Interviewer: The target is the stress induced DNA binding protein from Lacticaseibacillus.

Target sequence: MATAEELFTAEQAQSDHDHHVPTAGAMINHVLSNHVVLTNKLRQAAWFVRGATAGQLTTTFVAINGENNDWIERIASALLDEGEIPATLMSEYSEWTMLEEDGAQKYRDADEMVNGLVNDFETDNLFVTRAIALANKEGRPALAATMTTMFGWNRHQVRVLQSLLGHSARFGLDDEDDDDDEF

Starting nanobody, numbered sequentially: EVQLVESGGGLVQPGGSLRLSCAASGFTSSKAAIGWFRQAPGQEREFVALISIGPPFTDYSDSARGRFTISRDNAKNTVYLQMNSLKPEDTGVYFCAASANVLRFLRGEPDYWGQGTQVTVSS

Designer: All structures and outcomes here are computed, and none has been measured experimentally.

Interviewer: What does F57T do to the binder?

Designer: Phe57, in CDR2, rests against the target's Met27, His30, Met98 and Phe127. The edit is predicted to be harmful. No reliable pose emerges, but threonine is probably too small and polar for this largely hydrophobic patch.

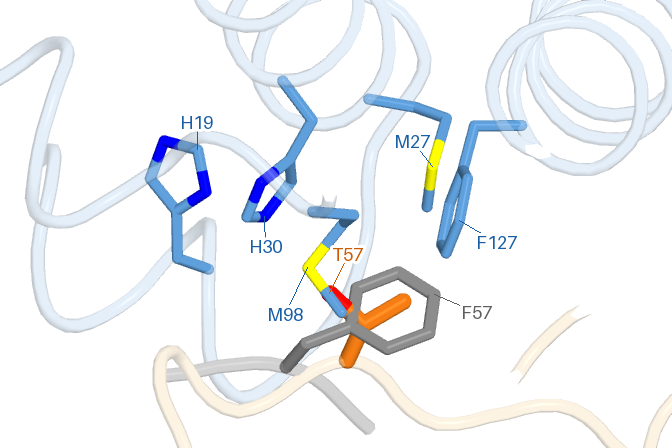
F57T, old side chain gray and new orange, with target Met27, His30, Met98 and Phe127 in blue. In every panel, a dashed line is a polar contact in that particular model; the text follows the consensus of the predictions, so the two can differ.

Interviewer: And T58F, next door?

Designer: Thr58 touches target His20 and hydrogen-bonds to its backbone. Predicted affinity is higher, making this the best design so far. Phe58 gives up the bond but stays against His20, perhaps benefiting from ring-to-ring contact. The binder's Arg65 moves its hydrogen bond from the backbone of target Val21 to that of Pro22.

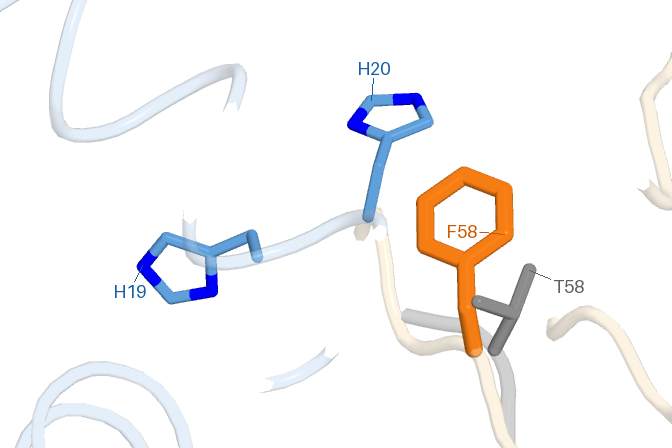
T58F with target His19 and His20.

Interviewer: With Phe58 in place, what about R107M?

Designer: Arg107, in CDR3, only grazes target Leu173 and Asp175. The modelled interaction gets weaker. Losing a positive charge near an acidic tail may matter, though the new pose is too uncertain to tell.

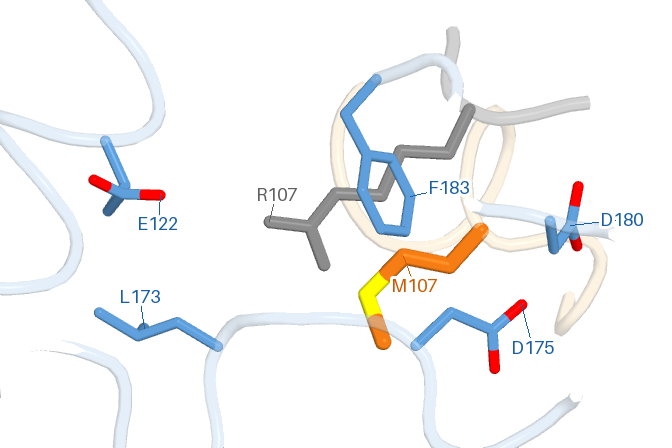
R107M with target Glu122, Leu173 and Asp175.

Interviewer: How does V102L fare?

Designer: Val102, also in CDR3, contacts target Met98. Predicted affinity is much higher, and the edit is carried forward. Leu102 lightly brushes target Met98 and Phe127, while binder Phe57 and Leu103 gain contacts with target Met98 and Thr123, respectively. The longer side chain may help its neighbours settle.

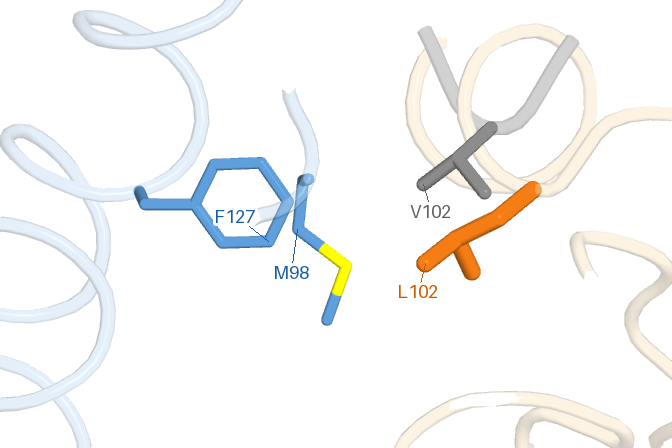
V102L with target Met98 and Phe127.

Interviewer: What about S30K, in CDR1?

Designer: Ser30 has no lasting contact with the target. The modelled interaction gets much weaker. Lys30 has none either, so the contacts leave this unexplained.

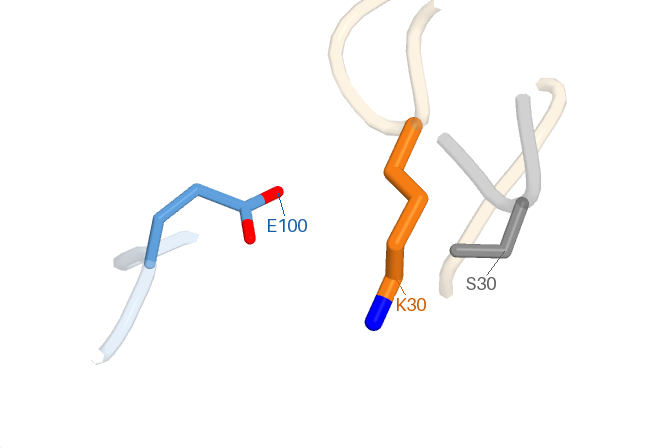
S30K with target Glu100.

Interviewer: And R107G?

Designer: In the best design so far, Arg107 skims target Leu126, Leu173 and Glu176. The edit is predicted to be very harmful. Glycine holds no contact, and binder Leu103 loses target Thr123 while Leu106 loses target Phe127 and its bond to Arg130. Arginine may help position the whole loop.

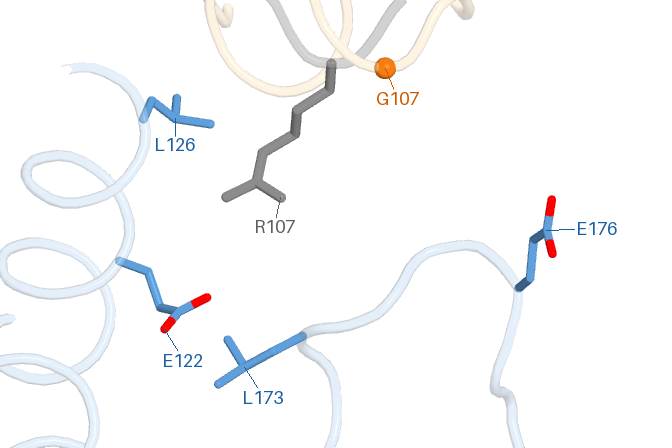
R107G with target Leu126, Leu173 and Glu176.

Interviewer: What happens with P55H?

Designer: Pro55, in CDR2, lies against target Met98. Predicted affinity is lower. His55 keeps that contact and hydrogen-bonds to the backbone of target Glu95 and Thr97, but binder Leu106 loses its bond to target Arg130. Proline's rigidity may be worth more than the added bonds.

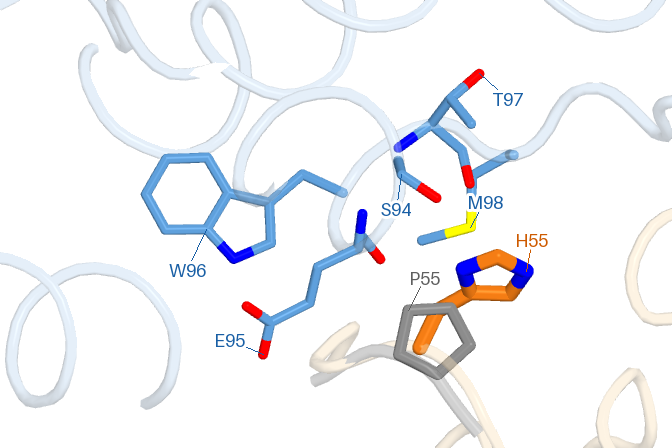
P55H with target Glu95, Thr97 and Met98.

Interviewer: How about R107N?

Designer: This again replaces the arginine that brushes target Leu126, Leu173 and Glu176. The modelled interaction gets far weaker. Asparagine just reaches Leu126, and binder Leu103 and Leu106 suffer the same losses as with glycine. Polarity alone seems insufficient here.

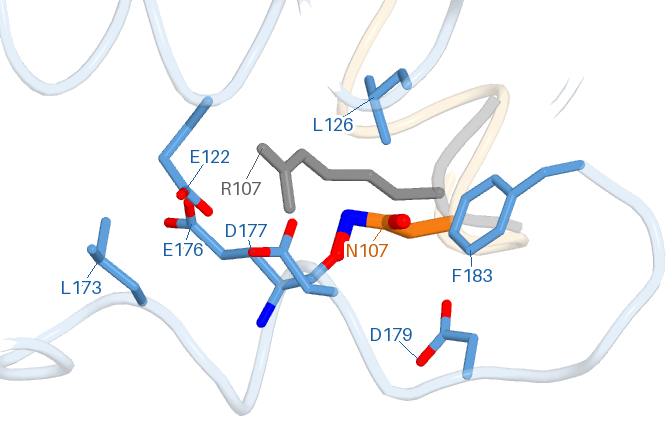
R107N with target Leu126, Leu173 and Glu176.

Interviewer: And its CDR3 neighbour, with L106F?

Designer: Leu106 nestles against target Leu126, Phe127 and Arg130, and its backbone hydrogen-bonds to that arginine. The edit is predicted to be harmful. Phe106 retains only Leu126, and the binder shifts, picking up contacts elsewhere. The ring is probably too bulky for leucine's place.

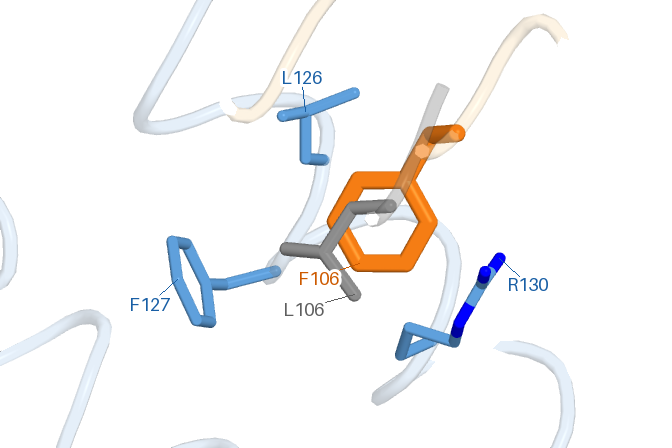
L106F with target Leu126, Phe127 and Arg130.

Interviewer: What does P56L/L106Y give?

Designer: Pro56, in CDR2, meets target Glu95 and Trp96, and Leu106 has the contacts just described. Predicted affinity is lower. The pose moves, with Leu56 grazing target His30 and Glu95 and Tyr106 touching only Leu126. That resembles the phenylalanine variant, although either edit could be responsible.

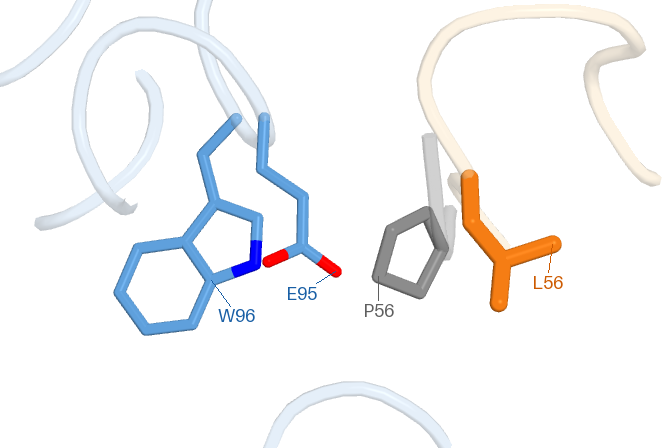
P56L with target Glu95 and Trp96.

Interviewer: And F57L/L102I?

Designer: Phe57 covers target Met27, His30, Met98 and Phe127, and Leu102 lightly touches the latter two. The modelled interaction gets much weaker. Leu57 keeps only Met27 and Phe127, while Ile102 contacts target Leu126 instead. Both leave Met98, a plausible cost that cannot be assigned to one edit.

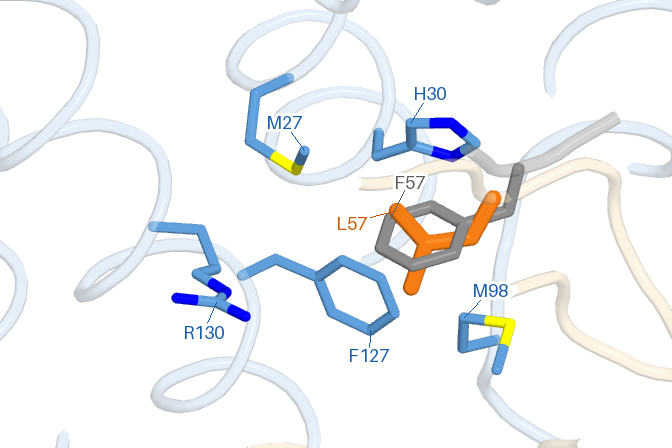
F57L with target Met27, His30, Met98 and Phe127.

Interviewer: What if F58T restores the starting residue?

Designer: Phe58 leans on target His20. Reverting is predicted to be harmful. Threonine regains its bond to the His20 backbone, but the pose changes and binder Leu106 lets go of target Arg130. Again, the ring appears more useful than the hydrogen bond.

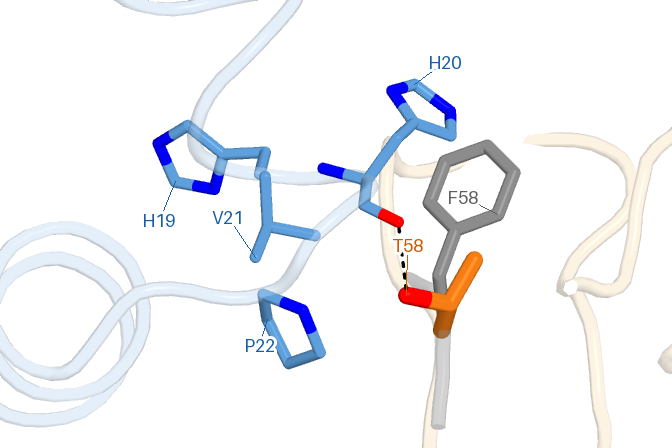
F58T with target His19, His20, Val21 and Pro22.

Interviewer: How does S29D/G54N do?

Designer: Neither Ser29 in CDR1 nor Gly54 in CDR2 consistently touches the target. The pair is predicted to be helpful, and this variant becomes the best design so far. The new residues make no stable contact either. Binder Arg107 gains a hydrogen bond to target Thr123, while Leu106 loses target Leu126 and its bond to Arg130. The effect may be indirect, through loop shape, and could come from either edit.

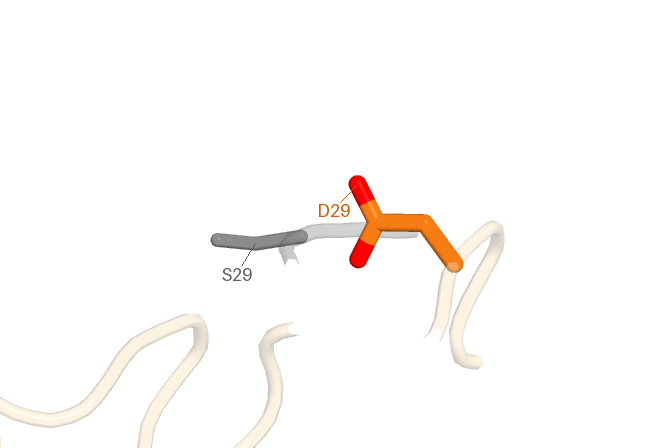
S29D, with the old binder laid onto the new pose and no target residue near enough to draw.

Interviewer: From there, what about F57I/E109D?

Designer: Phe57 still spans target Met27, His30, Met98 and Phe127, whereas Glu109 in CDR3 has no regular partner. Predicted affinity is far lower. Ile57 loses both methionines, Asp109 stays unengaged, and binder Arg107 loses its bond to target Thr123. Removing the ring is the likelier cause, though this variant doesn't isolate it.

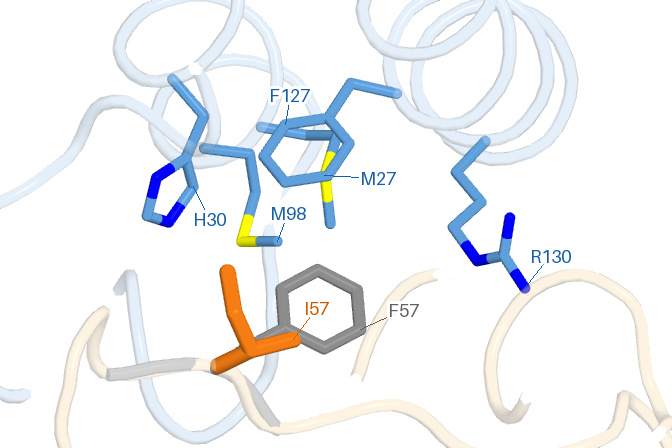
F57I with target Met27, His30, Met98 and Phe127.

Interviewer: And P55I/R107K?

Designer: Pro55 sits on target Met98, and Arg107 bonds to target Thr123. Together the edits are predicted to be very harmful. Ile55 keeps Met98, Lys107 lies against target Leu126 instead, and binder Arg65 loses its bonds to the backbone of target Val21 and Pro22. Charge alone may not replace arginine, but losing proline could also account for this.

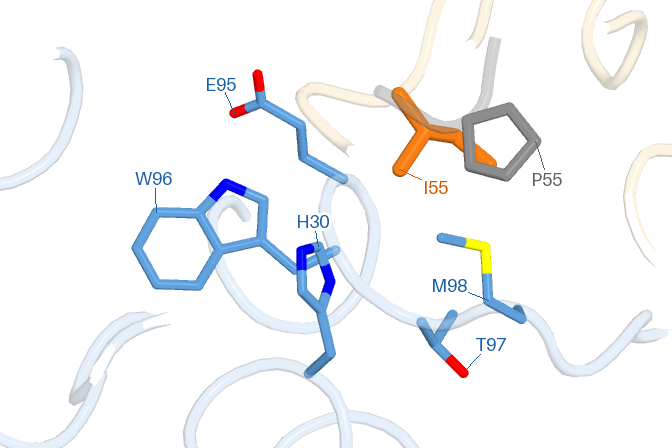
P55I with target Glu95, Trp96 and Met98.

Interviewer: What comes of P55H/F58H?

Designer: Pro55 and Phe58 contact target Met98 and His20, respectively. The modelled interaction gets far weaker. The histidines keep those partners and add hydrogen bonds, His55 to the backbone of target Glu95 and His58 to His20. However, CDR3 loses contacts with target Phe127 and Thr123. The new bonds may not repay the cost of taking polar groups out of water.

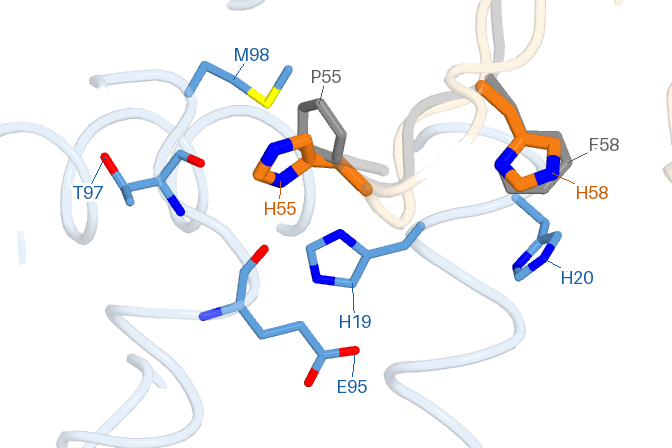
P55H/F58H with target His20, Glu95 and Met98.

Interviewer: And F58T/L103Y?

Designer: Phe58 rests on target His20, and Leu103 on target Thr123 and Phe127. Predicted affinity is much lower. Thr58 still touches His20, while Tyr103 keeps Thr123 but trades Phe127 for target Met98 and Leu126. Binder Arg65 and Arg107 lose their hydrogen bonds. F58T was already unfavorable alone, so tyrosine's share is uncertain.

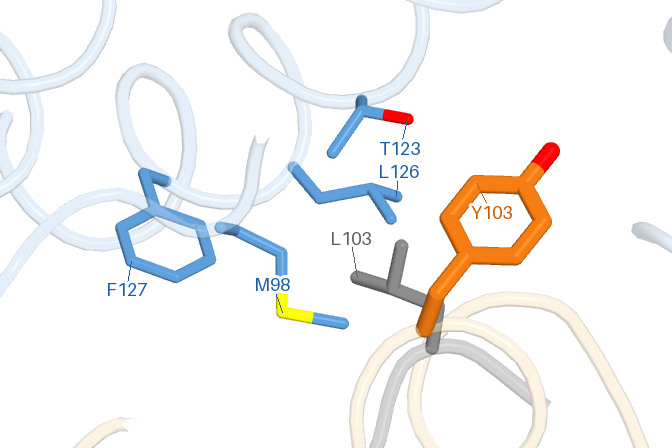
L103Y with target Met98, Thr123, Leu126 and Phe127.

Interviewer: Which design comes out best overall?

Designer: The one carrying S29D/G54N/T58F/V102L, whose predicted affinity is far higher than the starting design's and whose interface is modelled with confidence.

Its sequence: EVQLVESGGGLVQPGGSLRLSCAASGFTDSKAAIGWFRQAPGQEREFVALISINPPFFDYSDSARGRFTISRDNAKNTVYLQMNSLKPEDTGVYFCAASANLLRFLRGEPDYWGQGTQVTVSS

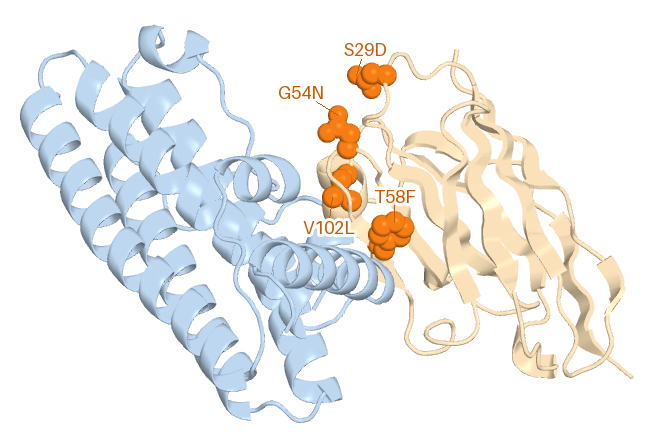
The final complex, target pale blue and binder pale orange, with side chains that differ from the start as orange spheres.

Interviewer: So what does this target want from a binder?

Designer: The predictions favor hydrophobic cover over the target's Met27, His30, Met98 and Phe127. On the binder, that means phenylalanine at 57 and leucines at 102, 103 and 106, with another phenylalanine at 58 against target His20 and prolines at 55 and 56 beside target Met98 and Trp96.

Polar contacts surround this core in the model. Binder Arg107 bonds to target Thr123, and every variant replacing it fares worse. Binder Asp59 and Asp62 form salt bridges with target Arg130 and Lys137, and binder Arg65 bonds to the target's backbone, though no variant tests those three positions.

The predictions argue against smaller side chains at binder position 57, aromatic rings at 106, lysine at 30, and trading Pro55 or Phe58 for extra hydrogen bonds. They favor keeping Asp29 and Asn54 as a pair, even though neither steadily touches the target.